# A minibinder at the surface of a bacterial peroxiredoxin

A phenylalanine on a short loop between two strands was the most distinctive residue of this site, an aromatic ring amid lysines and arginines. The target was a bacterial thioredoxin-dependent peroxiredoxin, an enzyme that reduces peroxides, and its partner was a 90-residue minibinder.

Target sequence: MVEVGQLAPDFELISDREETVRLSDFRGQKVVLYFYPKADTPGCTKQACALRDIHPQVESASTVVIGISPDKPVKLAKFREKYQLPFILLSDPDHQVAEAYGAWGEKRSFGKTYYGIVRSHFAIDEGGHLVEARLNVKPLSTADLALHLVTA

Starting binder sequence: EEEREYTEKQERFVFTLADNFYEEIEEIMKRKGLSEKSVQRAFYRLIDKVEENYSFFDEDVDEDDYMNNETMEEMFEIFKEAMQEVAEEQ

All structures and effects on binding described here were computed, and none was measured. Each candidate was made from the working design, meaning the best design up to that point, and was compared with it.

In the starting model, binder helices 1 and 2 surrounded that phenylalanine, target F110. Helices 1 and 3 met a second patch around target P42, while an acidic binder loop faced target K38 and K75.

## The F110 loop and the P42 patch

The first candidate carried E36D in helix 2. According to the prediction, it bound no differently from the working design, and it was not kept. Binder E36 had formed a salt bridge with target R108 and rested against F110. Aspartate, with the same charge on a shorter side chain, lost the bridge but lay against target F110 and G111. The bridge therefore seemed dispensable, or else the new contact made up for it.

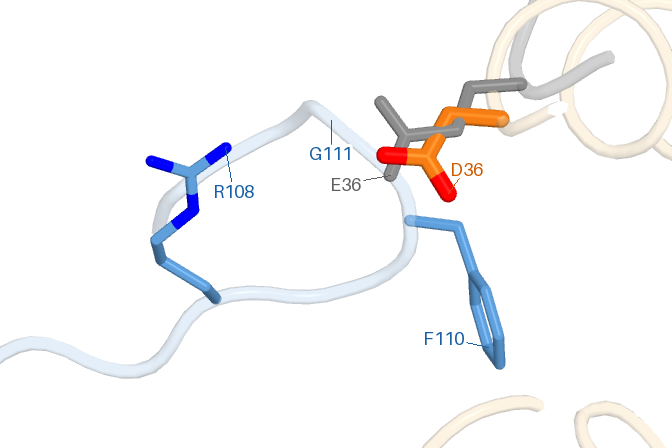
Binder substitution E36D near target R108, F110 and G111, with the old side chain in gray, the new one in orange and target residues in blue. In every panel, a dashed line is a polar contact in that particular model; the description keeps to bonds found in a majority of the models.

Next came N20Y in helix 1, for which predicted affinity went down. Binder N20 had sat against target P42 and hydrogen-bonded to the backbone of G43. Tyrosine touched both residues but made no such bond. Although a few contacts appeared elsewhere, the salt bridges from binder D19 to target K107 and from binder E36 to target R108 disappeared. The ring probably fitted poorly where a small polar group had met the backbone, and asparagine stayed.

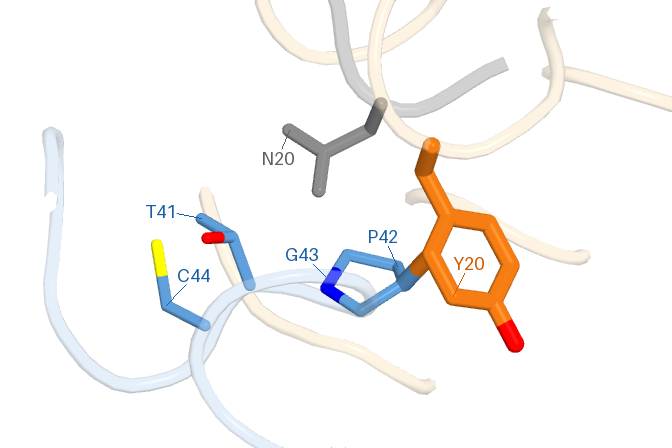
Binder substitution N20Y beside target T41, P42, G43 and C44.

With D19F+Y22V introduced into helix 1, computed affinity fell steeply. Binder D19 had paired with target K107, and binder Y22 had leaned on target F110. The candidate could not be placed reliably on the target, so there were no new contacts to interpret. Losing either a charge pair or an aromatic contact could have been costly, and the two substitutions were discarded together.

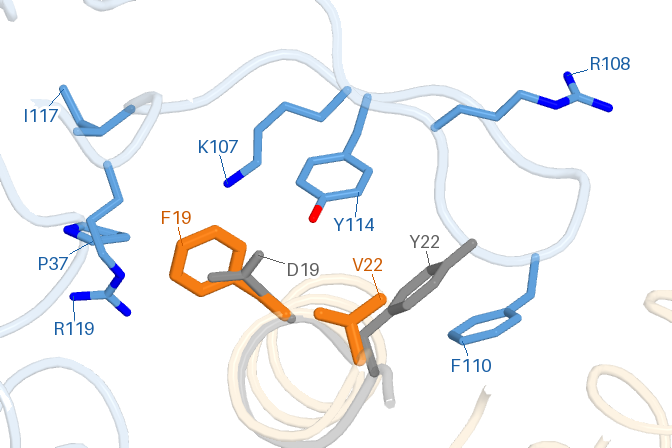
Binder substitutions D19F+Y22V with nearby target residues, including K107, F110 and R119.

For N20L, the direction of predicted binding was sharply downward, and the candidate was dropped. Its position on the target was too uncertain to analyse. Leucine is close to asparagine in size, but its side chain cannot hydrogen-bond to the backbone of target G43. Taken with the tyrosine result, this suggested that binder position 20 depended on polar chemistry, and that bulk alone was not the problem.

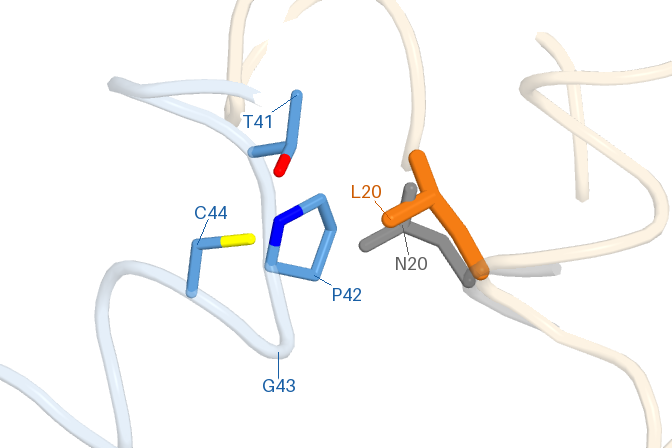
Binder substitution N20L with the target stretch from T41 to C44.

In the E36D+S38D candidate, the modelled interaction with the target was preserved. Binder D36 again traded the bridge to target R108 for contact with G111 while staying against F110. Position 38, also in helix 2, had no lasting contact with the target as either serine or aspartate. The added charge apparently found no partner, and the working design remained unchanged.

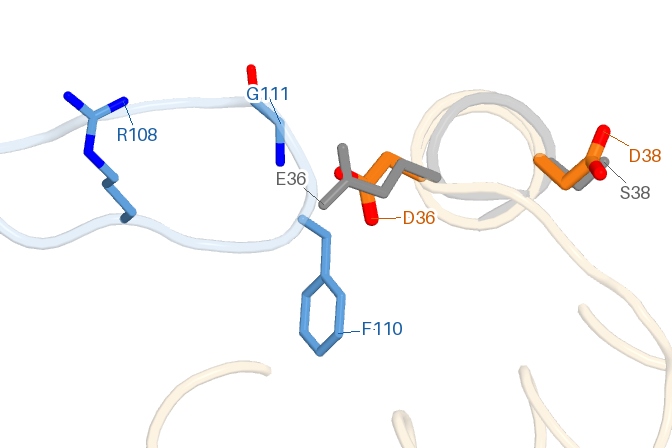
Binder substitutions E36D+S38D, shown with target R108, F110 and G111.

## Helices 1 and 3 along the target surface

The Y22E+N69T candidate performed better than the working design in the prediction, and replaced it. Binder N69, in helix 3, had touched target D40 and P42 and shared a backbone-to-backbone hydrogen bond with D40. Threonine kept these contacts and added hydrogen bonds to the backbone of target D40 and T41 and to the side chains of D40, T45 and Y83. In helix 1, E22 only grazed target F110, where tyrosine had made fuller contact.

Threonine holds a hydroxyl close to the main chain, which may suit such a compact polar niche. The new network was a plausible source of the gain, although neither substitution was tested alone.

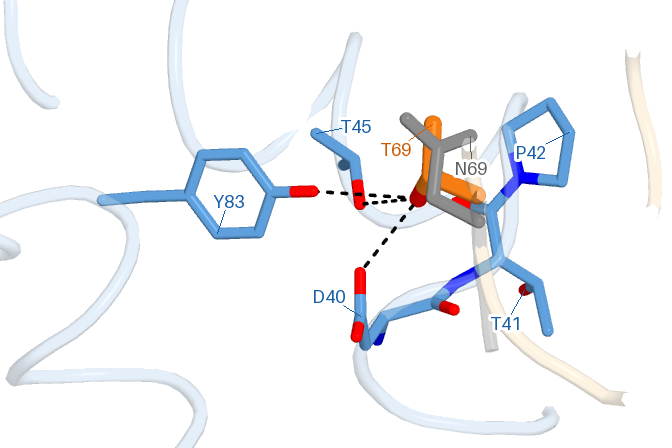
Binder substitution N69T among target D40, T41, P42, T45 and Y83.

The next candidate, F21L+E23R in helix 1, was predicted to bind worse than the working design and was set aside. Leucine gave up the contact that binder F21 had made with target P42. Binder E23 had formed a salt bridge with target K138, whereas arginine put a positive charge near both K138 and K46. Repulsion was a reasonable explanation, though a contribution from the leucine could not be excluded.

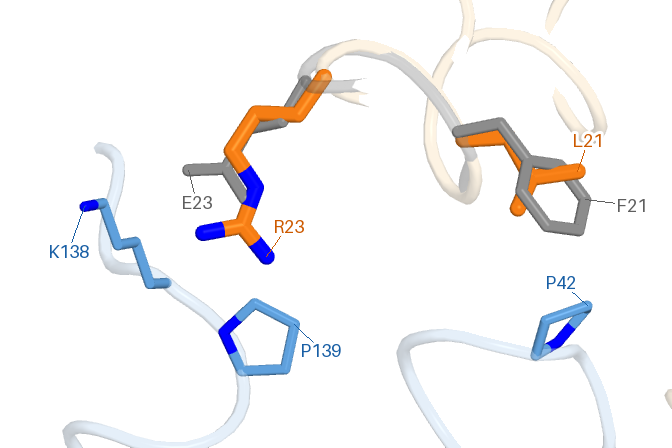
Binder substitutions F21L+E23R near target P42, K138 and P139.

For D19V+V39Y, predicted affinity went far down, and neither substitution was retained. Valine at binder position 19 merely brushed target P37 and K107, with no charge to replace the salt bridge. In helix 2, tyrosine touched target F110 as V39 had, but binder A18 lost its contact with that ring, and binder Y6 and F15 lost theirs with target K112. The missing charge, crowding by the larger tyrosine, or both might have disturbed the fit.

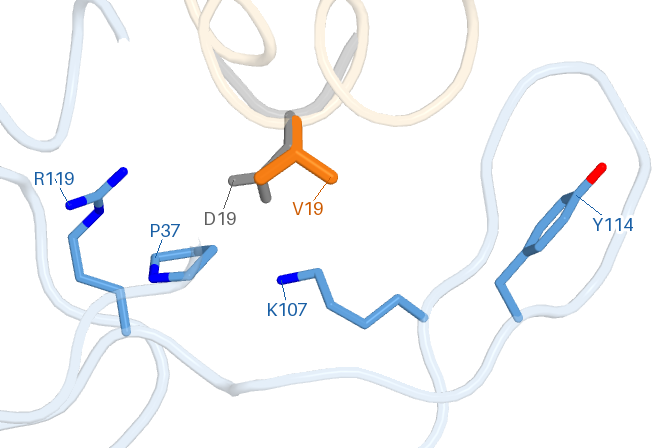
Binder substitution D19V facing target P37, K107, Y114 and R119.

With T16Q+N20D introduced into helix 1, computed affinity rose, and both substitutions joined the working design. Binder T16 had scarcely reached target K38 and T41, while the longer glutamine lay against T41 and hydrogen-bonded to it. Binder D20 kept asparagine's contacts with target T41 and P42 and its bond to the G43 backbone. Elsewhere, binder D64 gained a salt bridge to target K38.

Unlike tyrosine or leucine, aspartate preserved a small polar group at position 20, and a negative charge often suits the start of a helix, where target G43 lay. The credit nevertheless belonged to the pair.

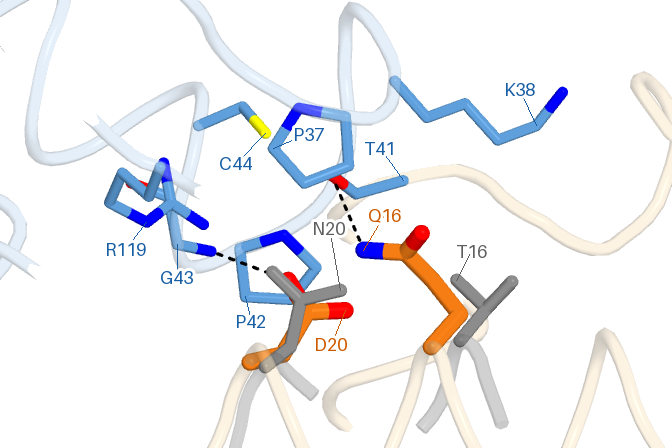
Binder substitutions T16Q+N20D with surrounding target residues, including K38, T41, P42, G43 and R119.

## The strands flanking F110

For F15N in helix 1, predicted binding moved in neither direction, so phenylalanine stayed. Its ring had spanned target S109, K112 and Y114. Asparagine touched only Y114, and binder Y6 also lost contact with target K112. The contacts did not explain why this smaller footprint had no evident cost.

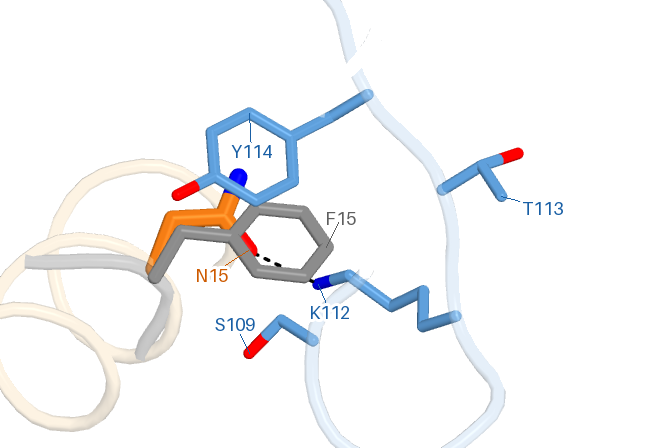
Binder substitution F15N beside target S109, K112, T113 and Y114.

In the combined F15N+E36D candidate, the modelled interaction was likewise maintained. Binder N15 again touched only target Y114. Binder D36 lost the bridge to target R108 but hydrogen-bonded to the G111 backbone, and binder Q40 gained a bond to the backbone of target S109. Two substitutions that had been tolerated separately were thus tolerated together, but they offered no advantage and were not carried forward.

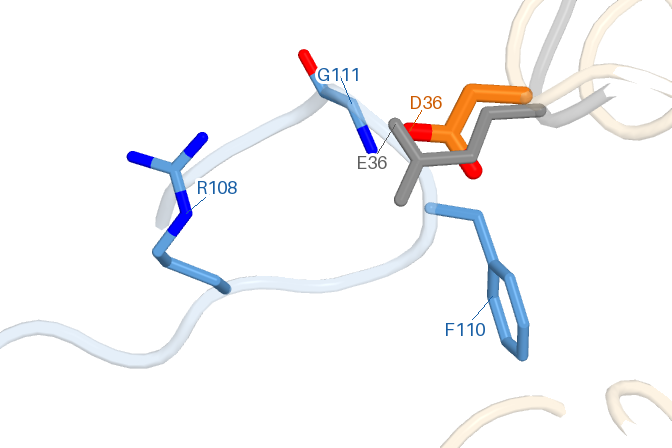
Binder substitution E36D next to target R108, F110 and G111.

The D19I+N68K candidate performed worse than the working design in the prediction and was rejected. By now, binder D19 formed salt bridges with both target K107 and R119. Isoleucine replaced these with nonpolar contact against P37 and K107, and a new bridge from binder E22 to target K107 was evidently not enough to compensate. Binder loop position 68 only skimmed the target before and after.

Every candidate with a hydrophobic residue at position 19 had fared worse. Each carried a second substitution, so the need for an acid there remained an inference.

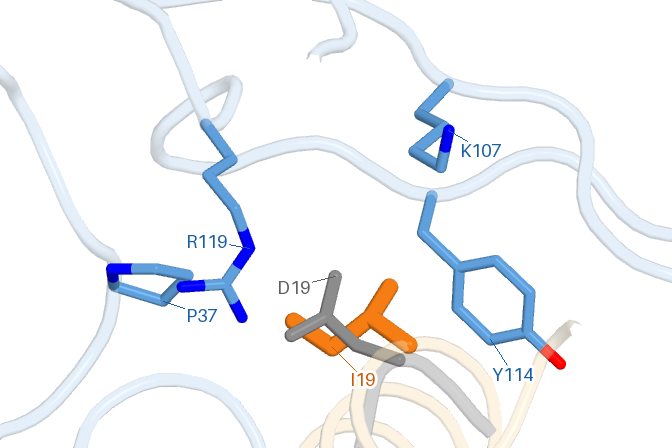
Binder substitution D19I among target P37, K107, Y114 and R119.

## The acidic loop and the start of helix 3

The F43Y+D64N candidate was predicted to bind less well than the working design, which stayed in place. Binder D64, in the loop, had formed salt bridges with target K38 and K75. Asparagine still reached both lysines, but through hydrogen bonds that lacked the attraction of opposite charges. In helix 2, tyrosine made fuller contact with target F110 than F43 had, while binder E26 lost its contact with F110 and binder Q40 its bond to that residue's backbone. Either site could have accounted for the decline.

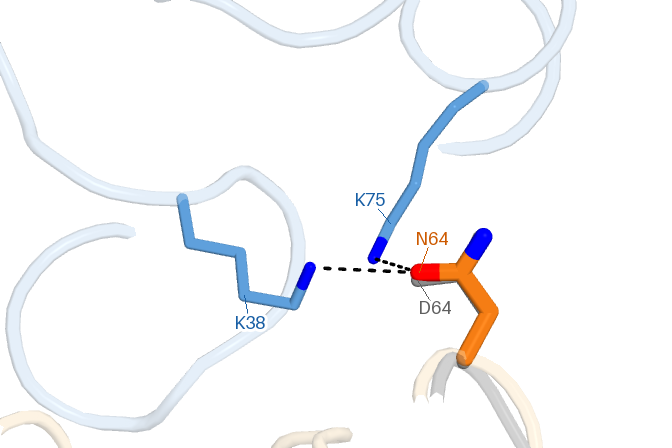
Binder substitution D64N with target K38 and K75.

With D64R alone, predicted affinity also went down, and aspartate was retained. Arginine made no sustained contact with the target, so the bridges to K38 and K75 were gone. Farther away, binder F15 shifted from target S109 and K112 toward K107. This single substitution supported the reading that the paired lysines favored a negative partner, in keeping with the asparagine result.

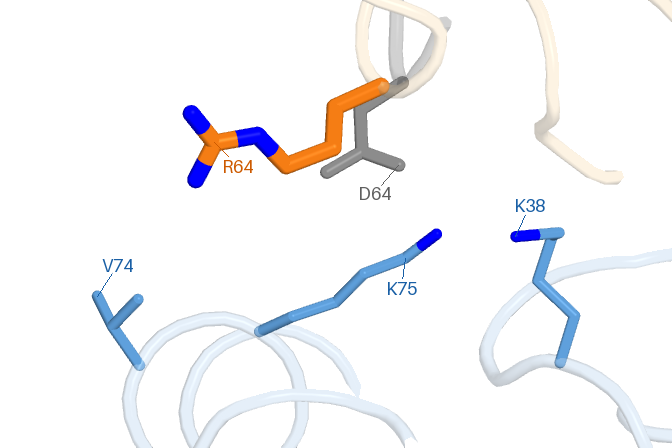
Binder substitution D64R, shown with target K38, V74 and K75.

Once Q40A+T69M was introduced, computed affinity fell, and the pair was discarded. In helix 2, alanine lost Q40's hydrogen bond to the backbone of target F110 and its contact with K112. Methionine at binder position 69 kept the main-chain bond to target D40 and lay against P42 and T45, but the rest of threonine's hydrogen bonds vanished. Both substitutions removed polar contacts, so the loss could not be assigned to either alone.

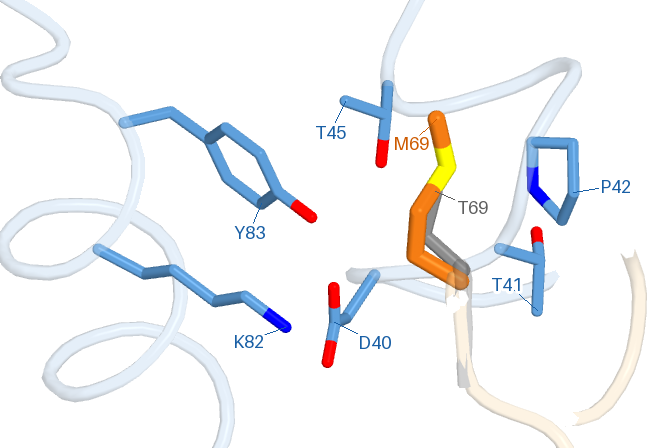
Binder substitution T69M near target D40, T41, P42, T45, K82 and Y83.

## The surroundings of P42 and K82

For F21V in helix 1, the direction of predicted binding was upward, and this candidate became the working design. Binder F21 had rested on target P42, whereas valine made no regular contact with the target. Binder T69 also lost contact with P42. The gains appeared at binder D20, which acquired a hydrogen bond to target T41, closer contact with G43 and a salt bridge to R119.

Removing the ring may have let the neighboring aspartate settle more favorably. Leucine had also removed it, in a candidate that fared worse, but the accompanying E23R could have masked any benefit.

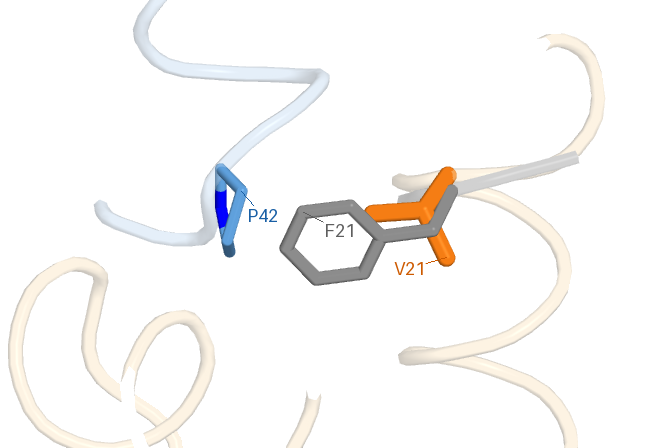
Binder substitution F21V and target P42.

In the E70Q candidate, the modelled interaction kept about the same strength, and the substitution was not adopted. Binder E70, in helix 3, had formed a salt bridge with target K82 while lying near the like charge of target D40. Glutamine engaged neither. Losing an attraction and a repulsion together may have left the balance unchanged.

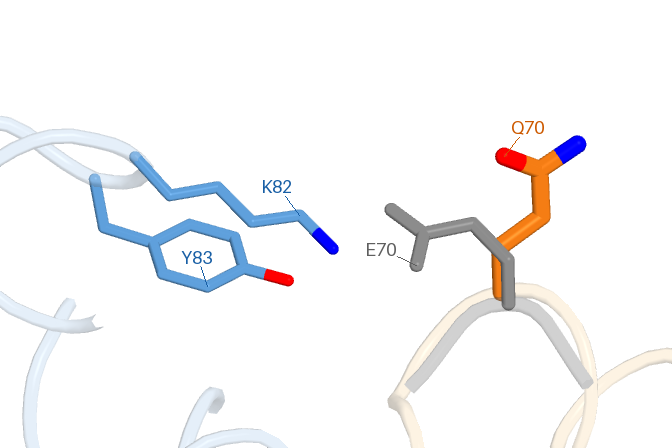
Binder substitution E70Q, shown with target K82 and Y83.

## The interface as a whole

The best design overall carried T16Q+N20D+F21V+Y22E+N69T. It was predicted to bind far better than the starting design, and its interface was modelled with confidence.

Final binder sequence: EEEREYTEKQERFVFQLADDVEEEIEEIMKRKGLSEKSVQRAFYRLIDKVEENYSFFDEDVDEDDYMNTETMEEMFEIFKEAMQEVAEEQ

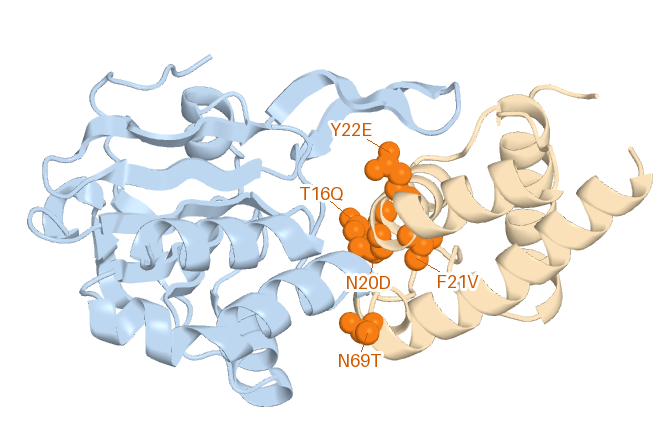
The whole final complex, with the target in pale blue, the binder in pale orange and the side chains that differ from the start as orange spheres.

The predictions favored a binder that enclosed target F110, here with A18, I25, E26, M29, E36 and V39, and offered polar side chains to the target stretch from D40 to T45. For that stretch, the preferred set was glutamine at binder position 16, aspartate at 20 and threonine at 69, each of which arrived in a paired substitution. Valine was preferred to phenylalanine at 21. Acids appeared to suit binder positions 19, 23 and 64, facing target K107 and R119, K138, and K38 and K75, respectively.

Binder positions 15, 36, 38 and 70 tolerated the substitutions tried. The predictions argued against hydrophobic or aromatic residues at 20 and a positive charge at 64. Less directly, they also discouraged hydrophobic residues at 19, a positive charge at 23, tyrosines at 39 or 43, and removing the polar side chains at 40 and 69 together.